Engineer: The target is a DUF4376 domain-containing protein from Nitrosomonas marina: MAINYTEKGNGLHSAINMAGHSLKQINGEWVSDDDVAVQSIIDGYPLSLTIAEFKRKVDAHATMLRNKAVDGVSPGEMASWPIKKAEAESYSLTLDPADAPTLNIEATARGVSLQSIVDRVIENSAALTGLEAQIAGVSGMHKDAIEAMQDFSAIVSYNYKTGWPSV

The starting design is a 65-residue minibinder: MSLASTSSPEYLRARARVIRVLASSFKGDREALVRVSVRILEAFEEGASLEELDDSDIYALYARM

The two are predicted to dock like this:
């Protein structure tokens, strides 16, 4: 009996292997160690697993973009960003350097005005917040589309790499 | 096969995943390790991102190699 292969996503191959079976493409033909058992796994592979697989691909793509957005930034530096943002916002309201002590130390060490550091922090924070919102929105849109799909062919051919912001 | 590509942290992380998957599931099939690693390297040199690679992709590559 020959294998009747159906494209159901890469998770199908994981399932076959986890069941203790093999399926390989040899000279354009699908060859298994047990055609009856493997065909049963292919035929019974649930749509929900393919949906979950492609939602994970969306999440992986979003993670790649998030990592790219902070490439070269140490964990210690990232940990300072909420504090710097809060100081910049407070100083923008009061114009009192005592409200931005961390930024004032940085400005003094760099030989620049406190206002210039505050302006840069606000601009960078807004850009990063906007980028995060776009990634989250595109991610949600793709996952909603995948979740609504009713057949394997639609899911495996879905292009989840569209609509993302430039990073 | 460029030295810069095979030294890239992105490629090395992907290769480590290939090793882990093949060690756990295919019991040291060294020919598969080489062939899958070469295919991943070729894709990386053509501009593909390997950050998105997962275990199921490795199983599928093994099936099609």
């Amino acid at each position: 009996m020959a294998i009747n292969y159906t494209e159901k996503g890469n998770g199908l191959h994981s399932a076959i292997n986890m069941a203790g079976h093999s399926l390989k493409q040899i000279n354009g033909e699908w060859v298994s160690d047990d055609d009856v058992a493997v065909q049963s796994i292919i035929d019974g592979y649930p749509l929900s697993l393919t949906i979950a697989e492609f939602k994970r691909k969306v999440d992986a793509h979003a993670t790649m973009l998030r990592n790219k957005a902070v490439d070269g930034v140490s964990p210690g530096e990232m940990a300072s960003w909420p504090i710097k943002k809060a100081e910049a916002e407070s100083y923008s309201l009061t114009l009192d350097p005592a409200d931005a002590p961390t930024l004032n130390i940085e400005a003094t060490a760099r030989g620049v005005s406190l206002q210039s550091i505050v302006d840069r922090v606000i601009e960078n924070s807004a850009a990063l917040t906007g980028l995060e919102a776009q990634i989250a929105g595109v991610s949600g849109m793709h996952k909603d589309a995948i979740e609504a799909m009713q057949d394997f062919s639609a899911i495996v051919s879905y292009n989840y790499k569209t609509g993302w912001p430039s990073v | 096969m460029s030295l810069a590509s095979t030294s890239s942290p992105e490629y090395l992380r992907a290769r480590a995943r290939v090793i882990r998957v093949l060690a756990s599931s295919f019991k040291g099939d060294r020919e598969a390790l080489v062939r899958v690693s070469v295919r991943i390297l070729e894709a990386f040199e053509e501009g593909a991102s390997l950050e998105e690679l997962d275990d199921s992709d490795i199983y599928a590559l093994y099936a099609r190699m």

Where do they meet?

Analyst: The binder's fourth helix lies against target N10, H13, S14 and N17 and reaches Q25 and W30 on the target's strands. Binder D57 and R64 form salt bridges with target K57 and E7, respectively. Binder E51 and E52, in the preceding loop, rest on the target helix bearing A60, H61 and M64. All structures and effects on binding here are computed predictions, not measurements.

Engineer: Each trial builds on the best design so far, the baseline. What is the predicted binding consequence of E52Y?

Analyst: None. Binder E52 packs against target A60 and H61 and hydrogen bonds to H61. Tyrosine keeps the contact with target A60 but trades H61 for T63, M64 and a hydrogen bond to N67. Binder A63 also picks up target W30. The gains and losses seem to cancel, and E52 stays.

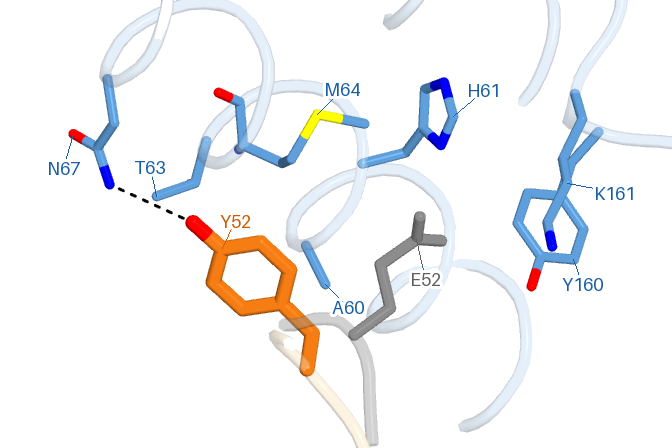
Binder mutation E52Y, with the old side chain gray, the new one orange and target residues, including A60, H61, T63, M64 and N67, blue. Each close-up shows one of several predicted models, with close polar atoms joined by dashes; the text counts only contacts that most of the models share.

Engineer: What is the expected affinity change for A60Q, in the binder's fourth helix?

Analyst: A decrease. Glutamine touches target N10 and H13 just as alanine does, so the contacts alone don't explain it. The longer side chain may be hard to accommodate where the helices meet. Alanine stays.

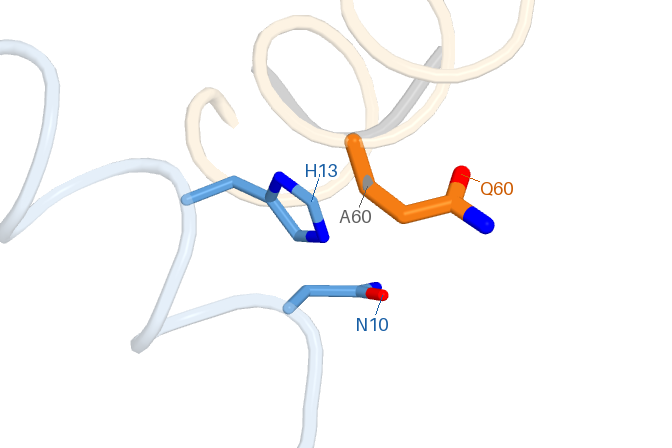
Binder mutation A60Q beside target N10 and H13.

Engineer: Which is predicted to bind more tightly, the E52K variant or the baseline?

Analyst: The baseline, by far. With lysine replacing the glutamate that bonds to target H61, the binder has no reliable placement, so there are no new contacts to read. Since tyrosine is tolerated, the likelier problem is adding positive charge, rather than losing the acid.

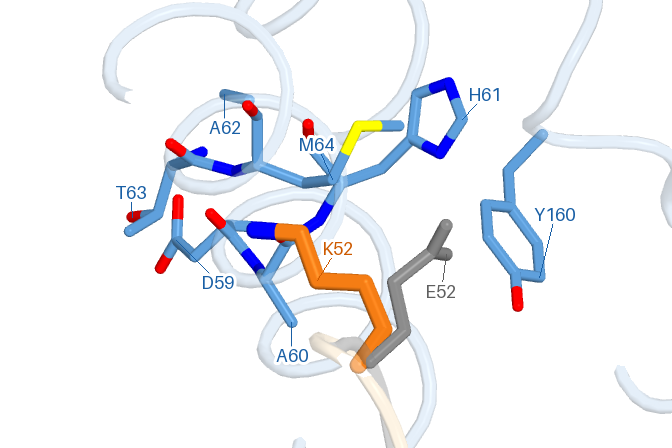
The E52K variant laid onto the baseline pose, near target A60, H61, T63 and M64.

Engineer: Is the prediction for binder A60P better, worse or a tie?

Analyst: Much worse. Alanine's fit against target N10 and H13 gives way to an uncertain pose. Proline lacks the backbone NH that a helix uses for hydrogen bonding, so it plausibly distorts the binder's main contact helix.

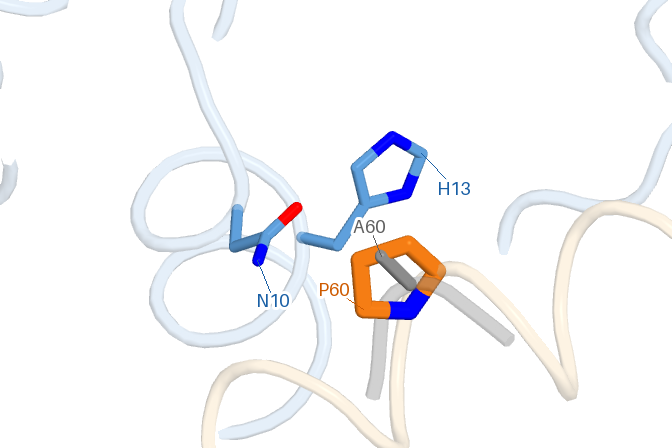
Binder mutation A60P with target N10 and H13.

Engineer: Before I put S56K on the order sheet, is it expected to hurt binding?

Analyst: Yes, predicted binding suffers badly. Binder S56, in the fourth helix, rests against target N10, while the lysine variant cannot be placed with confidence. The site includes target R56 and K57, which may repel another long, positive side chain.

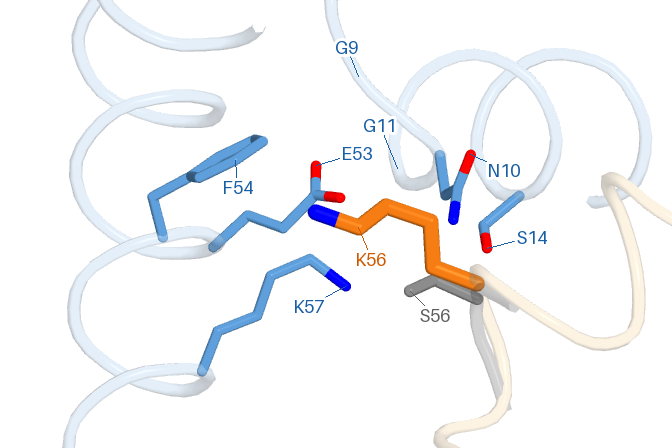
The S56K variant laid onto the baseline pose, near target N10, G11, S14, E53 and K57.

Engineer: Does the A63L variant retain less predicted affinity than the baseline?

Analyst: Yes, far less. Binder A63, near the end of the fourth helix, touches target H13, and its backbone hydrogen bonds to the backbone of target Q25. Leucine yields no dependable pose. Backbone pairing needs a close approach, which a bulky side chain may prevent.

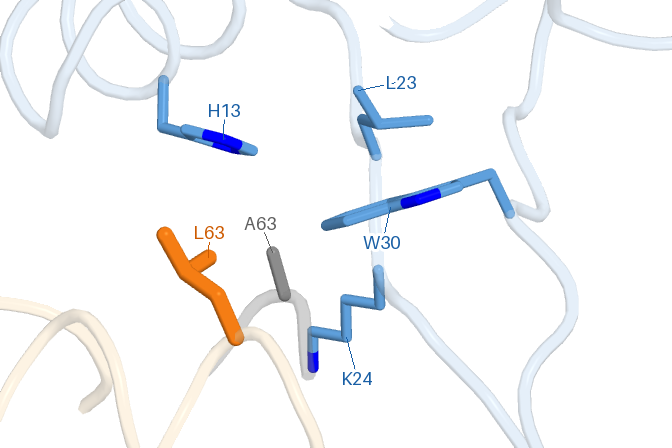
Binder mutation A63L among target H13, L23, K24 and W30.

Engineer: How would you sum up the modelled effect of binder A60R on binding?

Analyst: A steep decline. Where alanine sits against target N10 and H13, arginine leaves the binding mode unresolved. Taken with glutamine, this suggests that room is limited, though the added charge may also count.

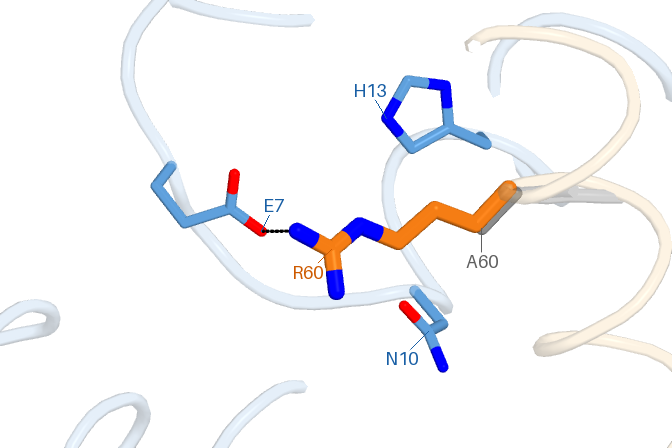
Binder mutation A60R near target E7, N10 and H13.

Engineer: What affinity change is expected from A60S at that position?

Analyst: None to speak of. Serine preserves the packing against target N10 and H13 and adds a hydrogen bond to N10. Small size seems to be what matters, and the new bond may only repay the cost of taking the hydroxyl out of water. The baseline keeps alanine.

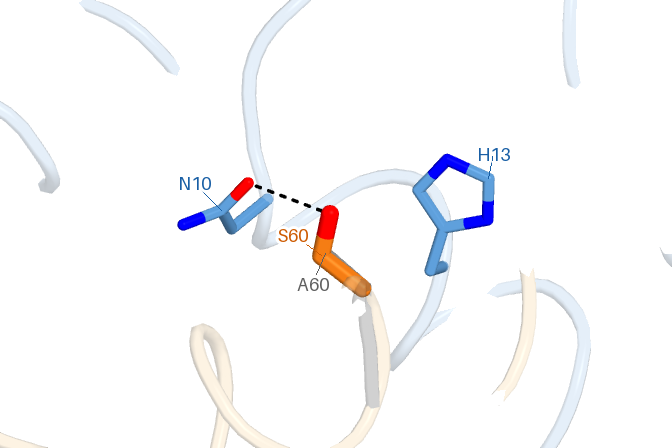
Binder mutation A60S next to target N10 and H13.

Engineer: Compare the S56D variant with the baseline. Which is modelled to bind more tightly?

Analyst: The S56D variant. Serine touches only target N10. Aspartate keeps that contact, reaches target G11, hydrogen bonds to S14 and forms a salt bridge with R56. It also comes near the like charge of target E53, but the new polar interactions apparently outweigh the repulsion. S56D joins the baseline.

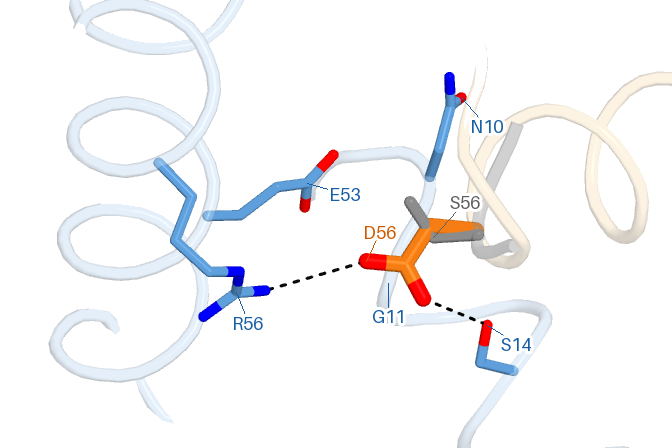
Binder mutation S56D with target N10, G11, S14, E53 and R56.

Engineer: On that baseline, would you tag the prediction for D56L better, worse or a tie?

Analyst: Worse, by a wide margin. Leucine still lies against target N10 and G11 and also touches E53, but the hydrogen bond to S14 and the salt bridge to R56 are gone. Nonpolar packing seems a poor substitute in such polar surroundings, and D56 stays.

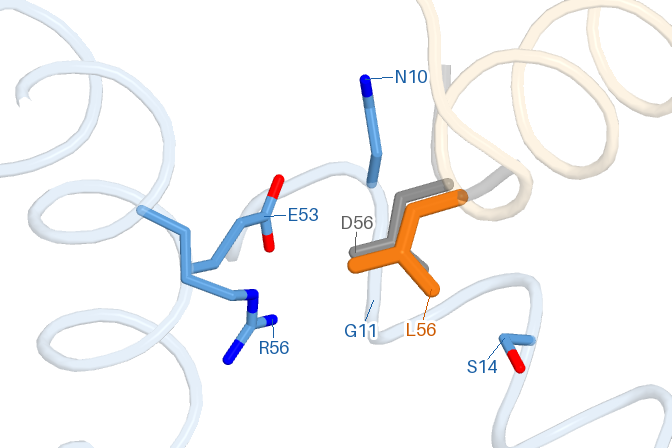
Binder mutation D56L with target N10, G11, S14, E53 and R56.

Engineer: With D56 in place, is binder A60P predicted to hurt binding?

Analyst: Yes, severely. Alanine still contacts target N10 and H13, and proline again leaves no trustworthy pose. The aspartate one turn away apparently cannot compensate for a disturbed helix.

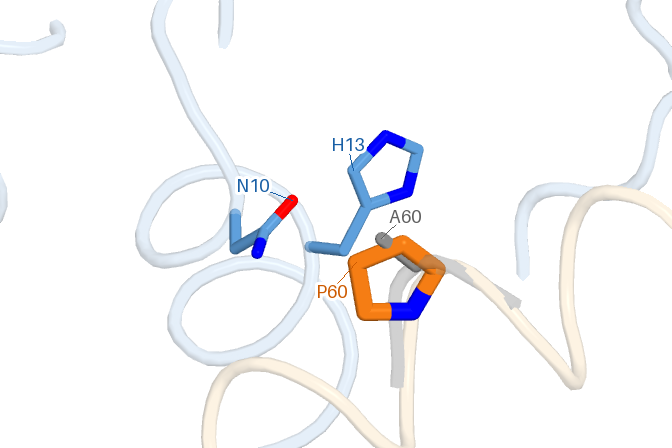
Binder mutation A60P beside target N10 and H13.

Engineer: Does the R39E variant hold less computed affinity than the baseline?

Analyst: No, it holds more. Position 39 is in the binder's third helix, and neither arginine nor glutamate makes lasting contact with the target. The changes lie elsewhere. The backbone of binder G47 gains a hydrogen bond to target K161. Binder E51 bonds to target N67 and recovers the contact with M64 it has in the starting design, while binder F26 leaves target N17. The charge reversal may shift how the binder sits, but the contacts don't show how. R39E is carried forward with S56D.

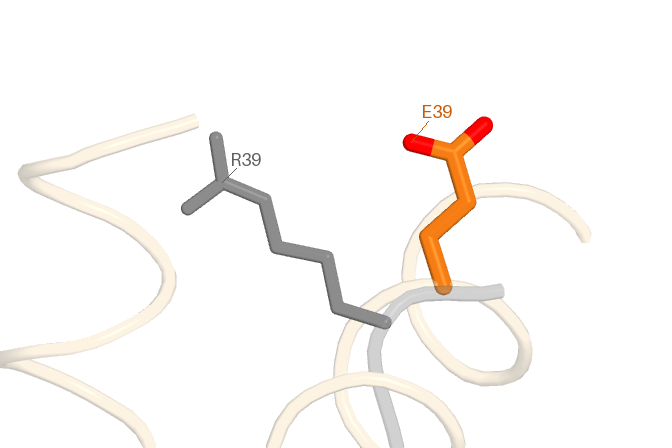
Binder mutation R39E, with no target residue close enough to be drawn.

Engineer: In brief, what does A63L do to predicted binding on this baseline?

Analyst: It causes a sharp decline. Binder A63 now nestles against target W30 as well as H13, and still pairs with the Q25 backbone. The leucine variant again finds no convincing placement, consistent with too little space between those rings.

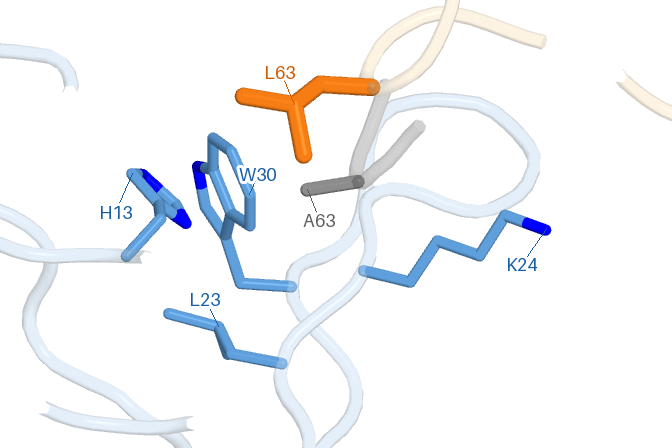
Binder mutation A63L near target H13, L23, K24 and W30.

Engineer: What is the expected change in affinity with Y59K?

Analyst: A large decrease. Binder Y59, in the fourth helix, spreads across target H13, S14 and N17. With lysine, the pose is too uncertain to interpret. A flexible chain probably cannot replace the ring's broad surface, although this trial cannot separate lost packing from added charge.

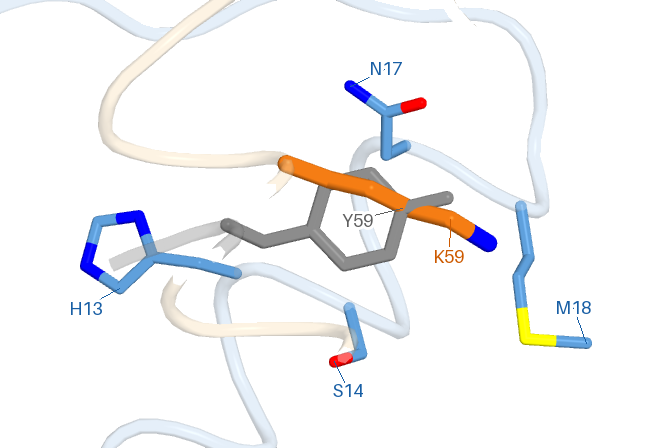
The Y59K variant laid onto the baseline pose, near target H13, S14, N17 and M18.

Engineer: Between the E46Q variant and the baseline, which has the tighter predicted binding?

Analyst: The baseline, by a long way. Neither glutamate nor glutamine at this third-helix position keeps in touch with the target. Yet binder G47 loses its bond to target K161, and binder E51 loses target M64 and N67. These are the contacts that arrive with R39E, so negative charge on this helix may support them indirectly. E46 stays.

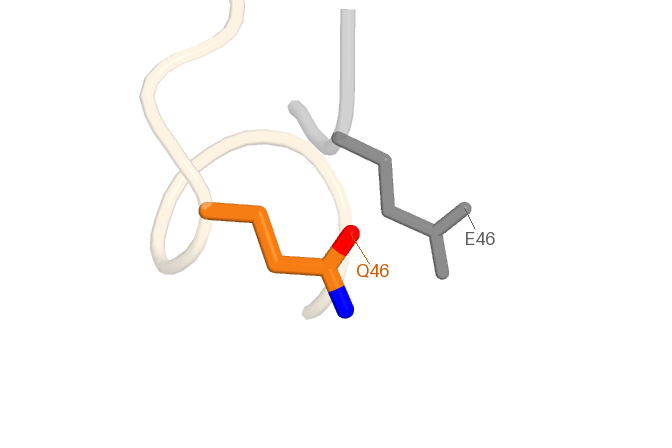
Binder mutation E46Q, with the old binder laid onto the new pose and no target residue close enough to be drawn.

Engineer: Does A48G come out better, worse or tied in the predictions?

Analyst: Tied. Alanine in this binder loop only grazes target K161, and glycine does the same. The methyl group seems to contribute little, and the baseline is unchanged.

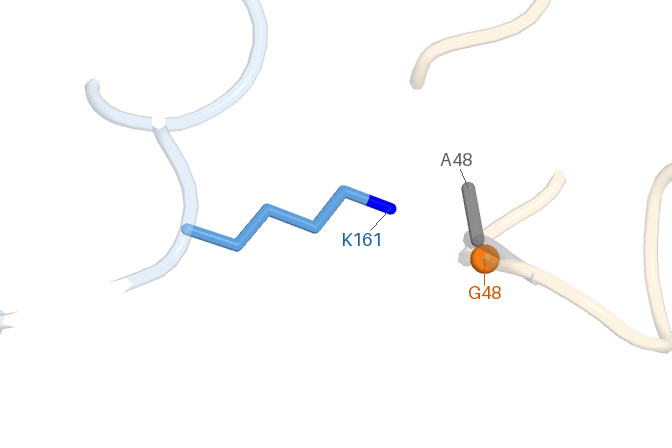
Binder mutation A48G near target K161.

Engineer: If I order Y62E, should I expect it to hurt binding?

Analyst: No, it is predicted to be essentially neutral. Binder Y62, in the fourth helix, hydrogen bonds to target K24 through its backbone, whereas glutamate forms a salt bridge with that lysine. One polar link replaces another, apparently to little effect, and Y62 stays.

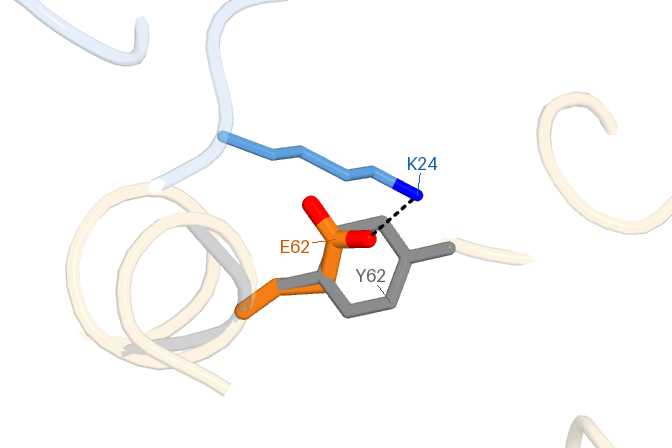
Binder mutation Y62E beside target K24.

Engineer: Which design is best overall?

Analyst: The one carrying S56D and R39E. Its interface is modelled with confidence, and it is predicted to bind far better than the starting design: MSLASTSSPEYLRARARVIRVLASSFKGDREALVRVSVEILEAFEEGASLEELDDDDIYALYARM

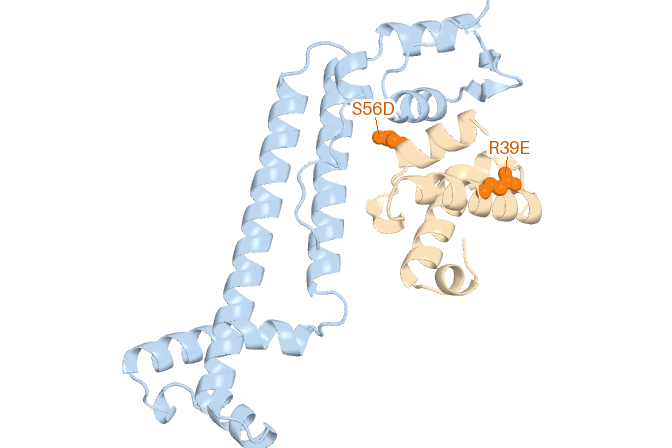
The whole final complex, with the target pale blue, the binder pale orange and the side chains changed by R39E and S56D as orange spheres.

Engineer: What does this target want from a binder?

Analyst: The predictions favor an unbroken helix lying close against target N10 and H13. On the binder, that means alanine or serine at 60, and alanine at 63, where the backbone pairs with target Q25. They favor aspartate at binder 56 to engage target S14 and R56, and tyrosine at binder 59 to cover target H13, S14 and N17. Binder D57 pairs with target K57, and binder R64 meets target Y5, E7 and W30, though no trial tests either position.

Beside that helix, binder E51 and E52 hold the target surface around H61, M64 and N67, and the binder G47 backbone reaches target K161. The predictions also favor glutamate at binder 39 and 46, even without direct contact. There is some latitude in the binder, since tyrosine at 52, glycine at 48 and glutamate at 62 each tie.

They disfavor proline or long side chains at binder 60, leucine at 56 or 63, and lysine at 52, 56 or 59. The pattern suggests keeping side chains small where the two proteins come closest, and avoiding added positive charge on the binding face.